Changing a nanobody's side chains against a DUF2274 protein

The target is a DUF2274 domain-containing protein from Alphaproteobacteria: MNRLKITGIEDDTPVKVTSEVPAAVHRDLIDYGKAMGEGGGKVVEPAKLLPEMARLFMASDRGFVRGRKSRRP

The starting binder is a nanobody of 125 residues: QVQLVESGGGVVQPGRSLRLSCAASGSIFSLIKMGWYRQAPGKQRELVASIPILFGDTNYADSVKGRFTISRDNSKNTMYLQMNSLKPEDTAVYYCYAKEFRSSRVPGRGYTHYWGQGTQVTVSS

The predicted pose of the binder on its target:
């Protein structure tokens, strides 16, 4: 099996999305990134957090997960 | 606000394996990491392994490296600890742990730490 190509995988090329968040959300993102850096790790900027938070939310949403796998409840 | 429920503990012979599970429920999106701690009789609770929620490296206590593997399944909101090559020294109560980020918008609020009730692991001949 060719490890560089996986049959059936959708295009995962990054897509640029531009948006605004409320100032309070931005402060919470900064706090989250600081907490990730505690214990000697690097502080993580909000821009790096947002895509991963969205991925986590989609992976955790029962309705969305079922729809992606084409399963009926 | 976050509930943690462990399972998978038991009594096993040395050299055998166990897999612990920790199901998380409630408001999990504020969590920054989860982990396993253990406490043997007469000893202080110690970190066994930890895993960040979003991304980053897992961490292990030196005494378990190469034998234990921590992982998460985001679709089930469940964390696992695969424990291979168990030794009598691994006998302890194992606790699931989660750490919530601190919001500077709420003065005086520190980190919130969540603990499960613990599950007994006994390794004996």
């Amino acid at each position: 099996m060719n490890r560089l190509k996986i049959t059936g995988i959708e295009d995962d090329t990054p897509v640029k999305v531009t948006s605004e968040v409320p100032a309070a959300v931005h402060r919470d993102l900064i706090d989250y990134g600081k907490a990730m850096g505690e214990g000697g790790g690097k502080v993580v900027e909000p821009a790096k957090l947002l895509p991963e938070m969205a991925r986590l939310f989609m992976a955790s949403d029962r309705g969305f997960v079922r729809g992606r796998k084409s399963r009926r409840p | 606000q976050v509930q943690l429920v462990e399972s998978g503990g038991g009594v096993v012979q040395p050299g055998r394996s166990l897999r612990l599970s920790c199901a998380a429920s409630g408001s999990i999106f504020s969590l920054i990491k989860m982990g396993w701690y253990r406490q043997a009789p007469g000893k202080q609770r110690e970190l066994v392994a930890s895993i960040p929620i979003l991304f980053g490296d897992t961490n292990y206590a030196d005494s378990v490296k190469g034998r234990f593997t921590i992982s998460r399944d985001n679709s089930k909101n469940t964390m696992y600890l695969q424990m291979n090559s168990l030794k009598p020294e691994d006998t302890a109560v194992y606790y699931c742990y989660a750490k919530e980020f601190r919001s500077s918008r709420v003065p005086g609020r520190g980190y919130t730490h969540y603990w499960g009730q613990g599950t007994q692991v006994t390794v004996s001949s």

None of these binders has been made or tested, so all structures and binding effects are predictions. Residues are numbered sequentially along each chain, without an antibody numbering scheme.

The site on the target comprises helical residues from A24 to G37, a glycine-rich loop from E38 to K42, and further helical residues from E52 to S60. In the starting binder's CDR1, F29 rests on target L56 and F57, and I32 on target Y32 and A35. In CDR2, L54 meets target Y32, E52, M53 and L56, while F55 covers target M36, V44, L49 and E52. In CDR3, F101 lies against target D28, D31 and Y32, S104 hydrogen-bonds to target D31, and K99 and R105 form salt bridges with target E38 and D28, respectively. This design is the initial running best.

With I32P+K33R+Y97W, predicted binding is improved. In CDR1, P32 keeps the isoleucine's contacts and adds target M36. Binder K33 and Y97 had no steady partners, whereas R33 hydrogen-bonds to the backbone of target M36 and E38 and touches M36 and G41, and W97 in CDR3 lies against target E38 and G39. Arginine plausibly suits the exposed carbonyls at a helix end, and a broad ring suits a loop with few side chains. Elsewhere, binder F29 takes over from L31 in bonding to target Y32, which binder L54 leaves, while binder S50 and I53 engage target G39 and L56, respectively. The replacements share the credit, and all are carried forward.

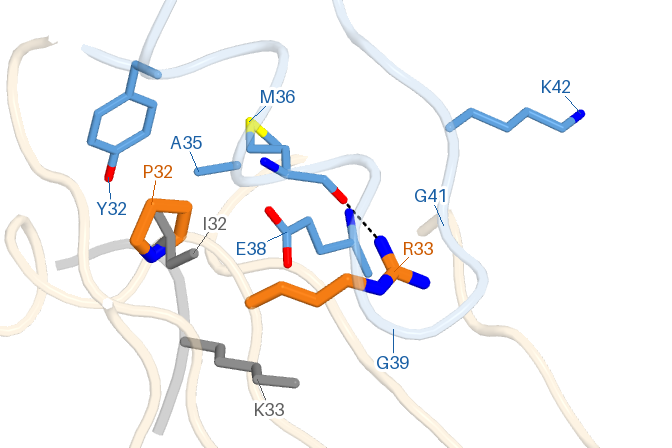
I32P and K33R are shown near target Y32, A35, M36 and E38, with old side chains gray, new ones orange and target residues blue. In every panel, a dashed line is a polar contact in that particular model; only those that persist from model to model count as bonds in the text.

P32I+R33I+H113R is predicted to be very harmful. The variant has no reliable placement on the target, so its new contacts cannot be read. Isoleucine cannot make the side-chain hydrogen bonds of binder R33, which is a likely cost. Binder H113, in CDR3, had no steady contact to lose.

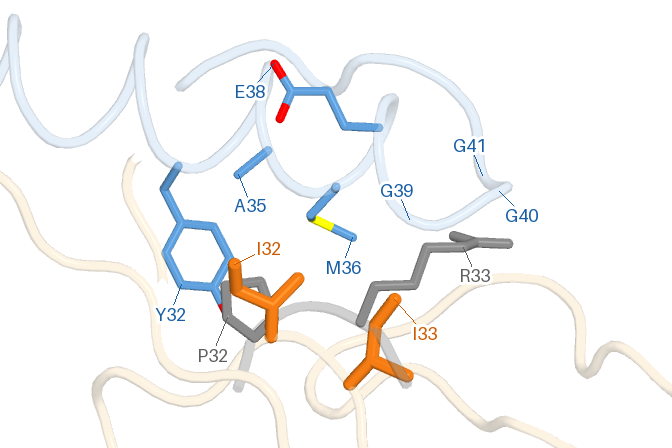
R33I and P32I are shown with target Y32, A35, M36 and E38 to G41.

Computed binding goes down sharply with P52R+I53V+F55D, all in CDR2. In the running best, binder P52 only grazes target M36, I53 touches target L56, and F55 spreads over target M36, V44, K48, L49 and E52. No dependable complex emerges for the variant. Placing both a long arginine and an aspartate by this partly hydrophobic patch may be costly, but their effects cannot be separated from shortening I53.

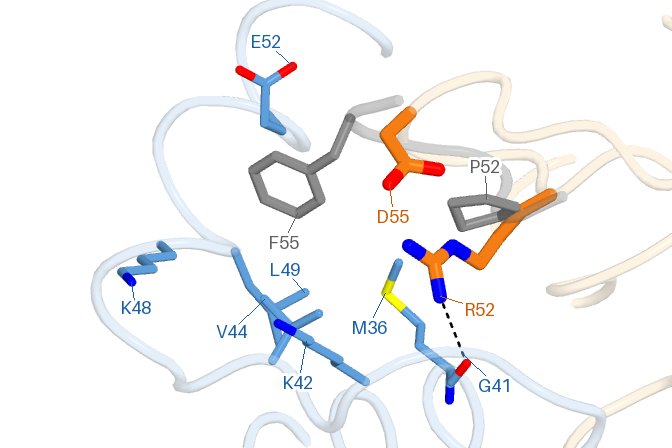
F55D and P52R appear beside target M36, V44, K48, L49 and E52.

P32I+R33I also leaves predicted binding greatly reduced, with no convincing bound arrangement. The CDR1 pair is therefore enough to do the damage without H113R. Since the starting binder accommodates I32, suspicion falls more on losing R33's bonds to the target backbone, although neither replacement is isolated.

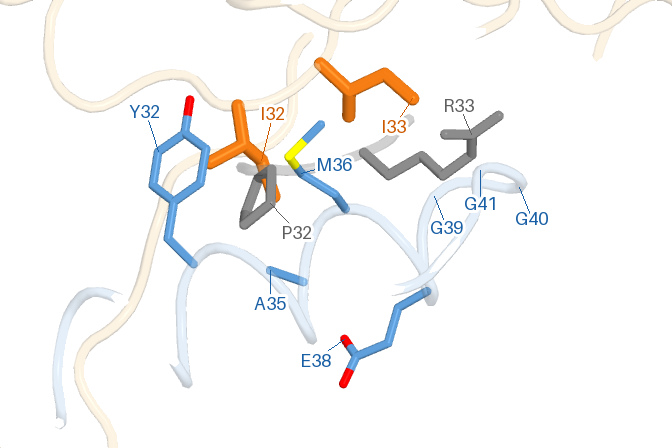
R33I and P32I are drawn against target Y32, A35, M36 and the adjoining loop.

The variant P32K+W97R sends computed binding far down, and its position on the target is uncertain. Binder P32 fitted against target Y32, A35 and M36, and W97 against target E38 and G39. Both rings give way to flexible, positively charged chains. Lysine seems a poor match for the largely nonpolar patch, and any attraction between the arginine and target E38 evidently does not rescue the pair.

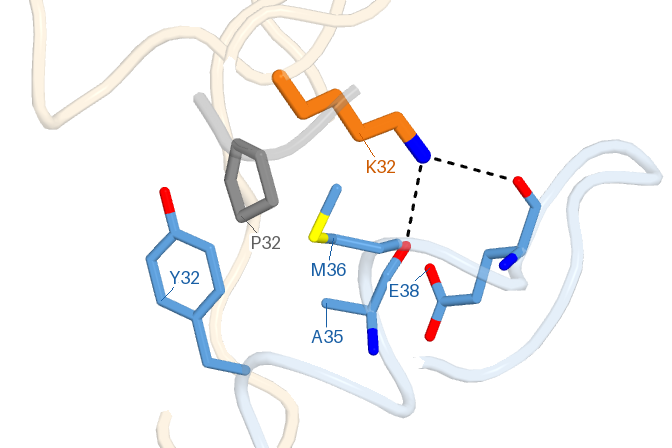
P32K is shown among target Y32, A35, M36 and E38.

R33N+P52M+F55W is predicted to be harmful, although much of the local interface survives. Binder N33 still bonds to the backbone of target M36 and E38, but lacks arginine's packing against M36 and G41. Binder M52 settles on target M36, and W55 retains the phenylalanine's partners while adding a backbone hydrogen bond with target E52. Meanwhile, binder D57 loses its hold on target K42, and L54 trades target L56 for M36. Gains at the replaced positions may thus be outweighed by losses around them.

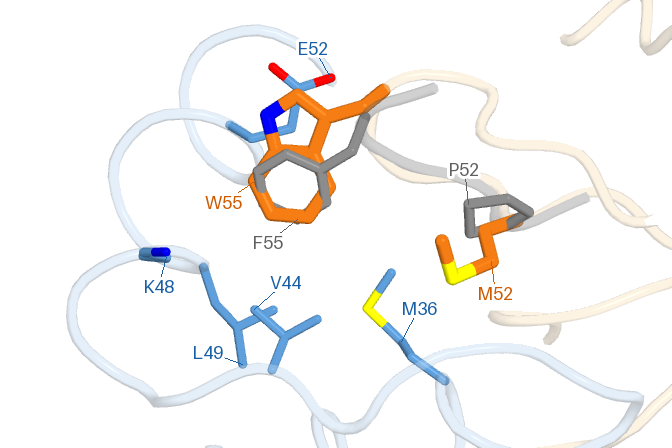
F55W and P52M are shown with target M36, V44, K48, L49 and E52.

Predicted binding is much reduced by I53D+K99R+F101H, and no trustworthy structure results. Binder D53 puts a charge where isoleucine met the hydrophobic target L56. In CDR3, R99 keeps the charge that paired with target E38 but changes its geometry, and H101 offers a smaller, more polar ring to target D28, D31 and Y32. Any of these could contribute.

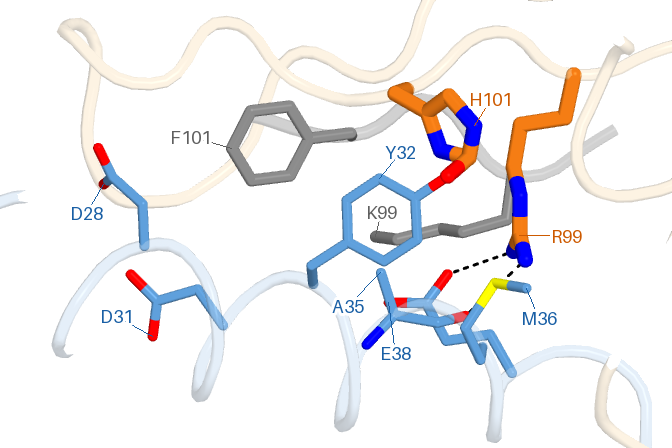
F101H and K99R appear with target D28, D31, Y32, A35 and E38.

For F55G+W97Y, computed binding drops steeply. Glycine removes the binder ring that covered target M36, V44 and their neighbours, and tyrosine restores a residue that made no steady contact in the starting design. Lost aromatic packing is a possible cause, but without a reliable complex the blame cannot be assigned to either position.

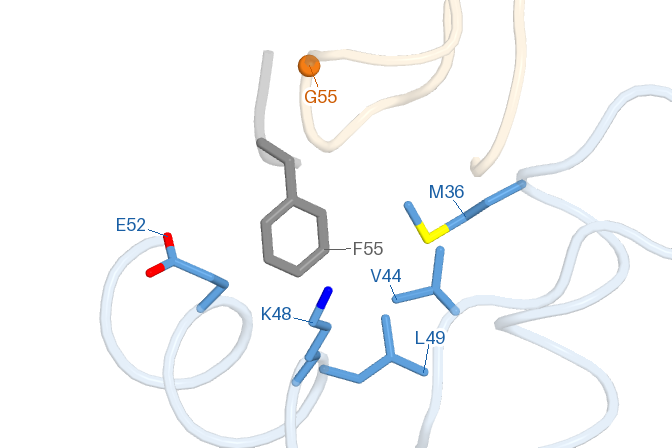
F55G is drawn beside target M36, V44, K48, L49 and E52.

I28V+P32V+F55G is predicted to be strongly harmful, leaving the binding arrangement unresolved. Besides removing the F55 ring, it shortens binder I28, which touched target L56, and exchanges the proline beside target Y32 for a branched residue. Proline restricts the backbone, so its loss may alter the shape of CDR1. F55G again comes with other replacements, and its own effect remains unknown.

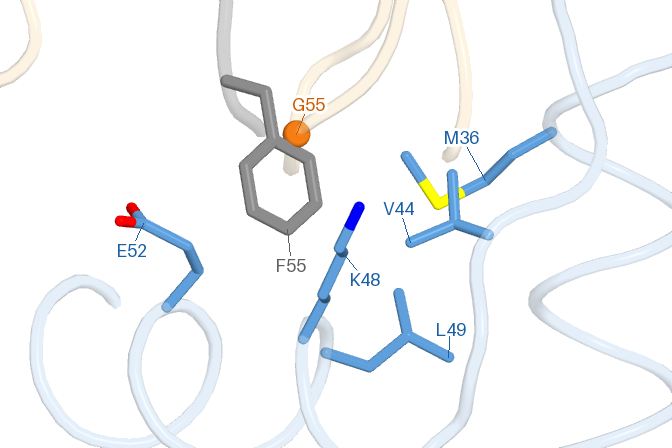
F55G is shown facing target M36, V44, K48, L49 and E52.

With G56S+N59Y+Y111M, computed binding goes up. In CDR2, Y59 touches target G40 as asparagine did, and its flat ring may cover the glycine backbone more fully. Binder positions 56 and 111 have no steady contact before or after. In the binder's framework, L47 gains contact with target G39 while N74 leaves target L56. These small shifts explain the gain only partly. The variant becomes the running best.

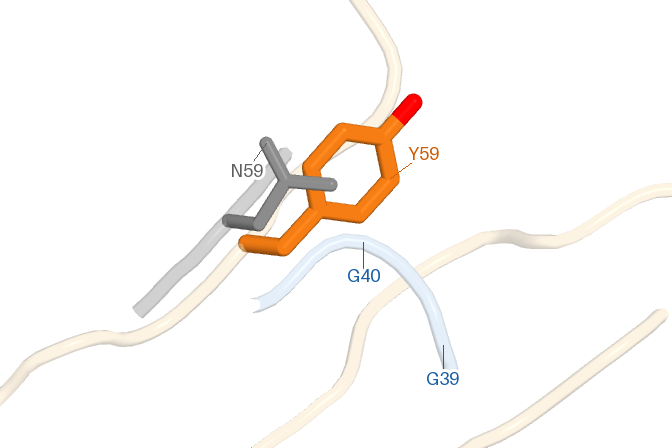
N59Y is shown next to target G39 and G40.

P32I+R33F+D57Q greatly reduces predicted binding. Binder F33 lies against target M36, E38 and G39, but cannot form the hydrogen bonds that R33 makes to their backbone in the running best. Binder Q57 loses the aspartate's contacts with target K42, I32 lacks the proline's contact with target A35, and W97 comes away from the target loop. Binder F29 also loses its bond to target Y32. New packing by binder P52, L54 and M111 does not compensate, suggesting that the hold on the loop is hard to replace.

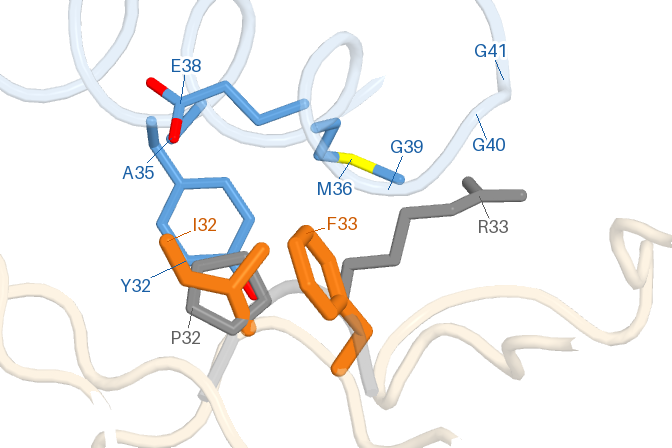
R33F and P32I appear with target Y32, A35, M36 and E38 to G41.

The pair R33F+S103Q is predicted to be very harmful, and gives no credible bound structure. Phenylalanine again removes the hydrogen-bond donors of binder R33, this time with P32 intact. In CDR3, the longer glutamine may also fail to reproduce the bond from binder S103 to target D28.

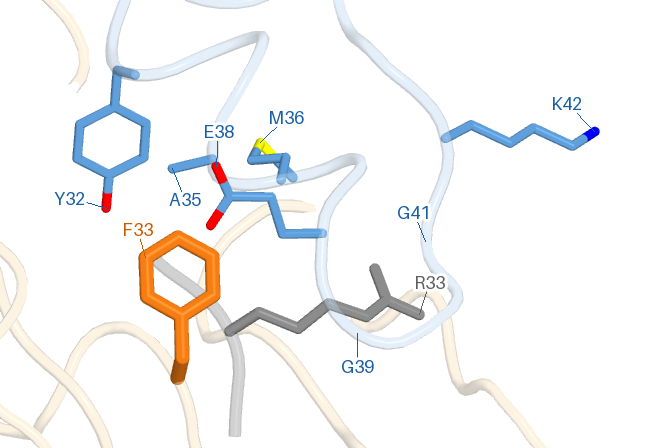
R33F is drawn near target M36, E38, G39, G41 and K42.

P52D+F55G is predicted to be helpful. Binder D52 packs against target M36, which proline only brushed, while G55 gives up all of the phenylalanine's contacts. Binder L54 moves from target M53 to M36, F29 picks up target M53, and R33 adds packing against target E38. One reading is that a flexible glycine lets CDR2 resettle once the rigid P52 is gone too. The earlier F55G variants kept that proline and changed other contact residues, so they did not show that the ring was indispensable. Both replacements join the running best.

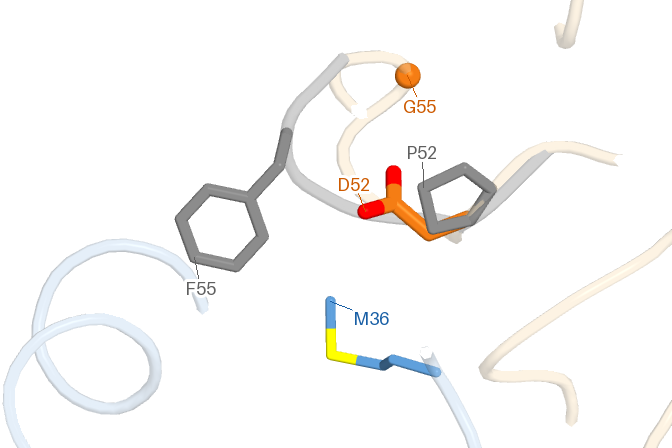
F55G and P52D are shown by target M36, with the old binder laid onto the new pose.

Computed binding goes down with W97Y+M111Y+T112D, all in CDR3. Binder Y97 does not maintain tryptophan's contacts with target E38 and G39, while positions 111 and 112 have no steady partners in either design. Binder K99 also loses packing against target E38, and S104 its backbone bond with target D31. The larger ring at 97 probably reaches the loop better, though indirect effects of the other replacements remain possible.

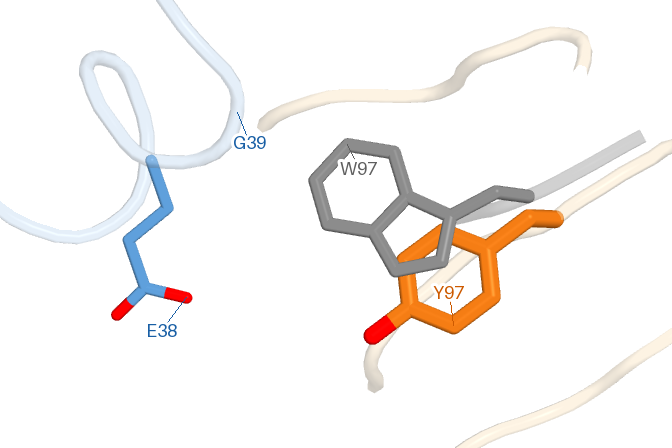
W97Y is shown beside target E38 and G39.

Under F29Y+R33Q+D52I, predicted binding is severely reduced, and the binder cannot be placed with confidence. Tyrosine adds a hydroxyl where binder F29 met the hydrophobic target M53, L56 and F57. Glutamine lacks the reach and charge of binder R33, and I52 puts a branched side chain beside target M36. Each is a plausible cost.

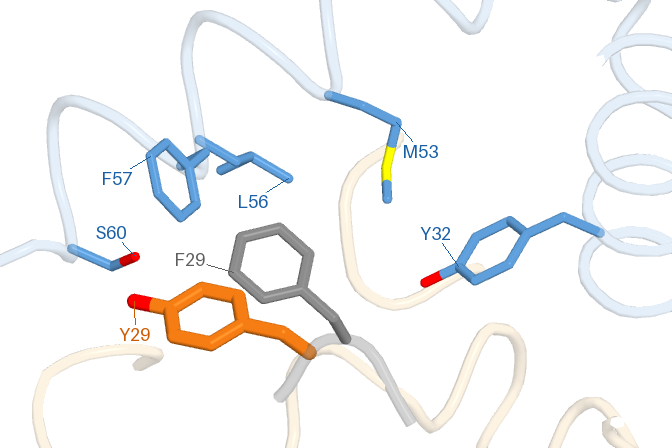
F29Y is overlaid on the earlier design's pose, with target Y32, M53, L56, F57 and S60.

G108S+R109K+G110F leaves predicted binding essentially unchanged. None of these CDR3 positions holds the target before or after, which may be why even a bulky phenylalanine is tolerated. Binder S104 loses its hydrogen bonds to target D31, and R105 its packing against target A24, without an evident net cost. The replacements are not carried forward.

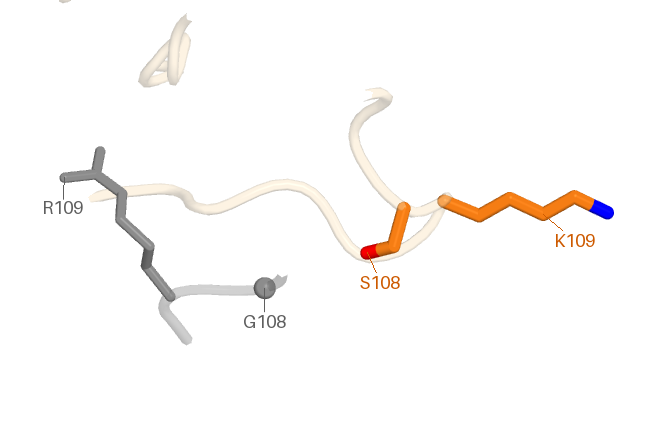
G108S and R109K are shown with the old binder laid onto the new pose and no target residue near enough to draw.

Computed binding falls a long way with P32I+F101W+S103F, and no clear complex is obtained. The binder loses its proline beside target Y32, enlarges the ring that lay on target D28, D31 and Y32, and removes the hydroxyl that bonded to target D28. Crowding along this helix is a reasonable guess.

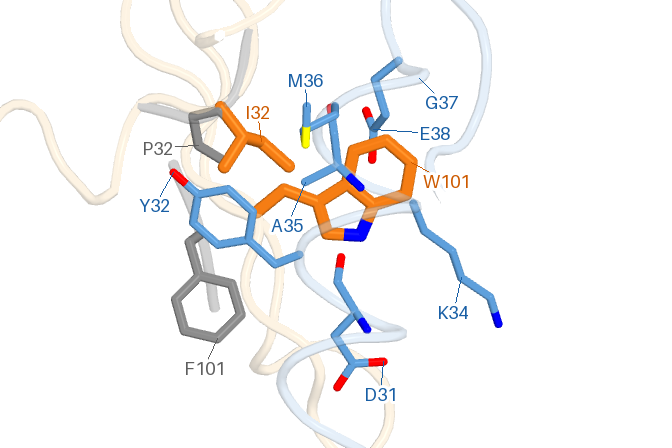
F101W and P32I are overlaid on the earlier design's pose, near target D31, Y32, A35 and M36.

P32A+R33N+L54F is predicted to be highly harmful. It shrinks both CDR1 side chains that meet target M36 and enlarges binder L54, which touched target M36 and E52. The new contacts are uncertain, but N33 lacked arginine's packing in an earlier variant and may do so here.

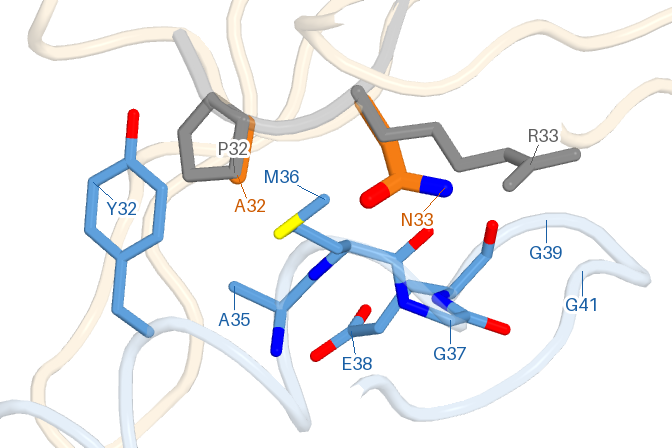
R33N and P32A are overlaid on the earlier design's pose, near target Y32, A35, M36 and E38.

With P32F+S50T, predicted binding is greatly reduced, and no reliable placement is found. Phenylalanine may be too large for the space binder P32 occupies against target Y32, A35 and M36. Threonine keeps a hydroxyl, but its extra methyl could disturb the bond from binder S50, in CDR2, to the backbone of target G39.

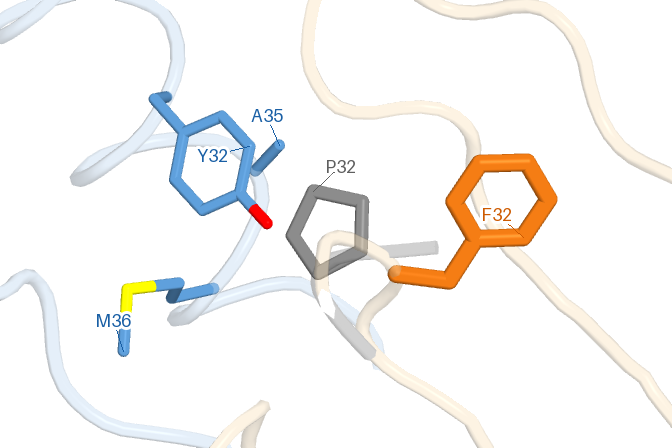
P32F is overlaid on the earlier design's pose, with target Y32, A35 and M36.

The best design overall carries I32P+K33R+P52D+F55G+G56S+N59Y+Y97W+Y111M. Its predicted binding is much improved over the start, and its interface is modelled with moderate confidence.

Its sequence is: QVQLVESGGGVVQPGRSLRLSCAASGSIFSLPRMGWYRQAPGKQRELVASIDILGSDTYYADSVKGRFTISRDNSKNTMYLQMNSLKPEDTAVYYCWAKEFRSSRVPGRGMTHYWGQGTQVTVSS

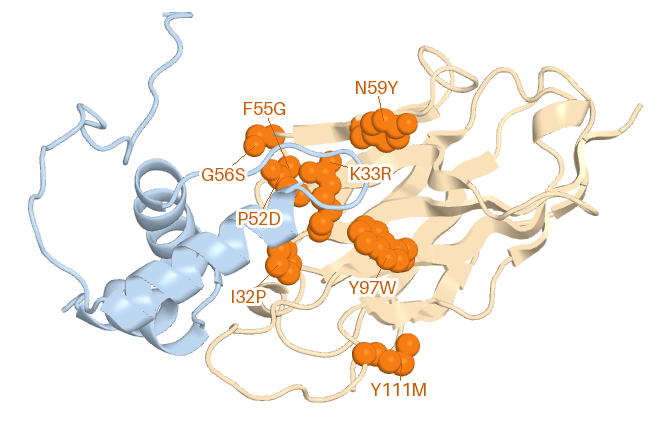
The whole final complex is shown with the target pale blue, the binder pale orange and the side chains that differ from the start as orange spheres.

Against this target, the predictions favor a binder that holds the helix end and the glycine-rich loop after it. Binder R33 supplies long-reaching hydrogen-bond donors to the backbone of target M36 and E38, with compact P32 against the helix. Broad rings at binder W97 and Y59 cover the loop, while the short polar residues S50 and D57 bond to the backbone of target G39 and K42, respectively.

On either side, the favored chemistry follows the surface. Hydrophobic binder F29, I53 and L54 cover target M36, M53, L56 and F57 between them. Binder F101 lays a ring along the helix at target Y32, positive K99 and R105 pair with target E38 and D28, and small polar S103 and S104 meet target D28 and D31. In CDR2, D52 and G55 are favored as a pair, and binder positions 108 to 110 appear tolerant of change.

The predictions argue against hydrophobic or shorter side chains at binder position 33, giving up P32 or W97, and adding bulk or charge to closely fitted nonpolar contacts. Because every variant combines replacements, these preferences are inferences from combinations, and a replacement such as F55G can fare very differently depending on what changes with it.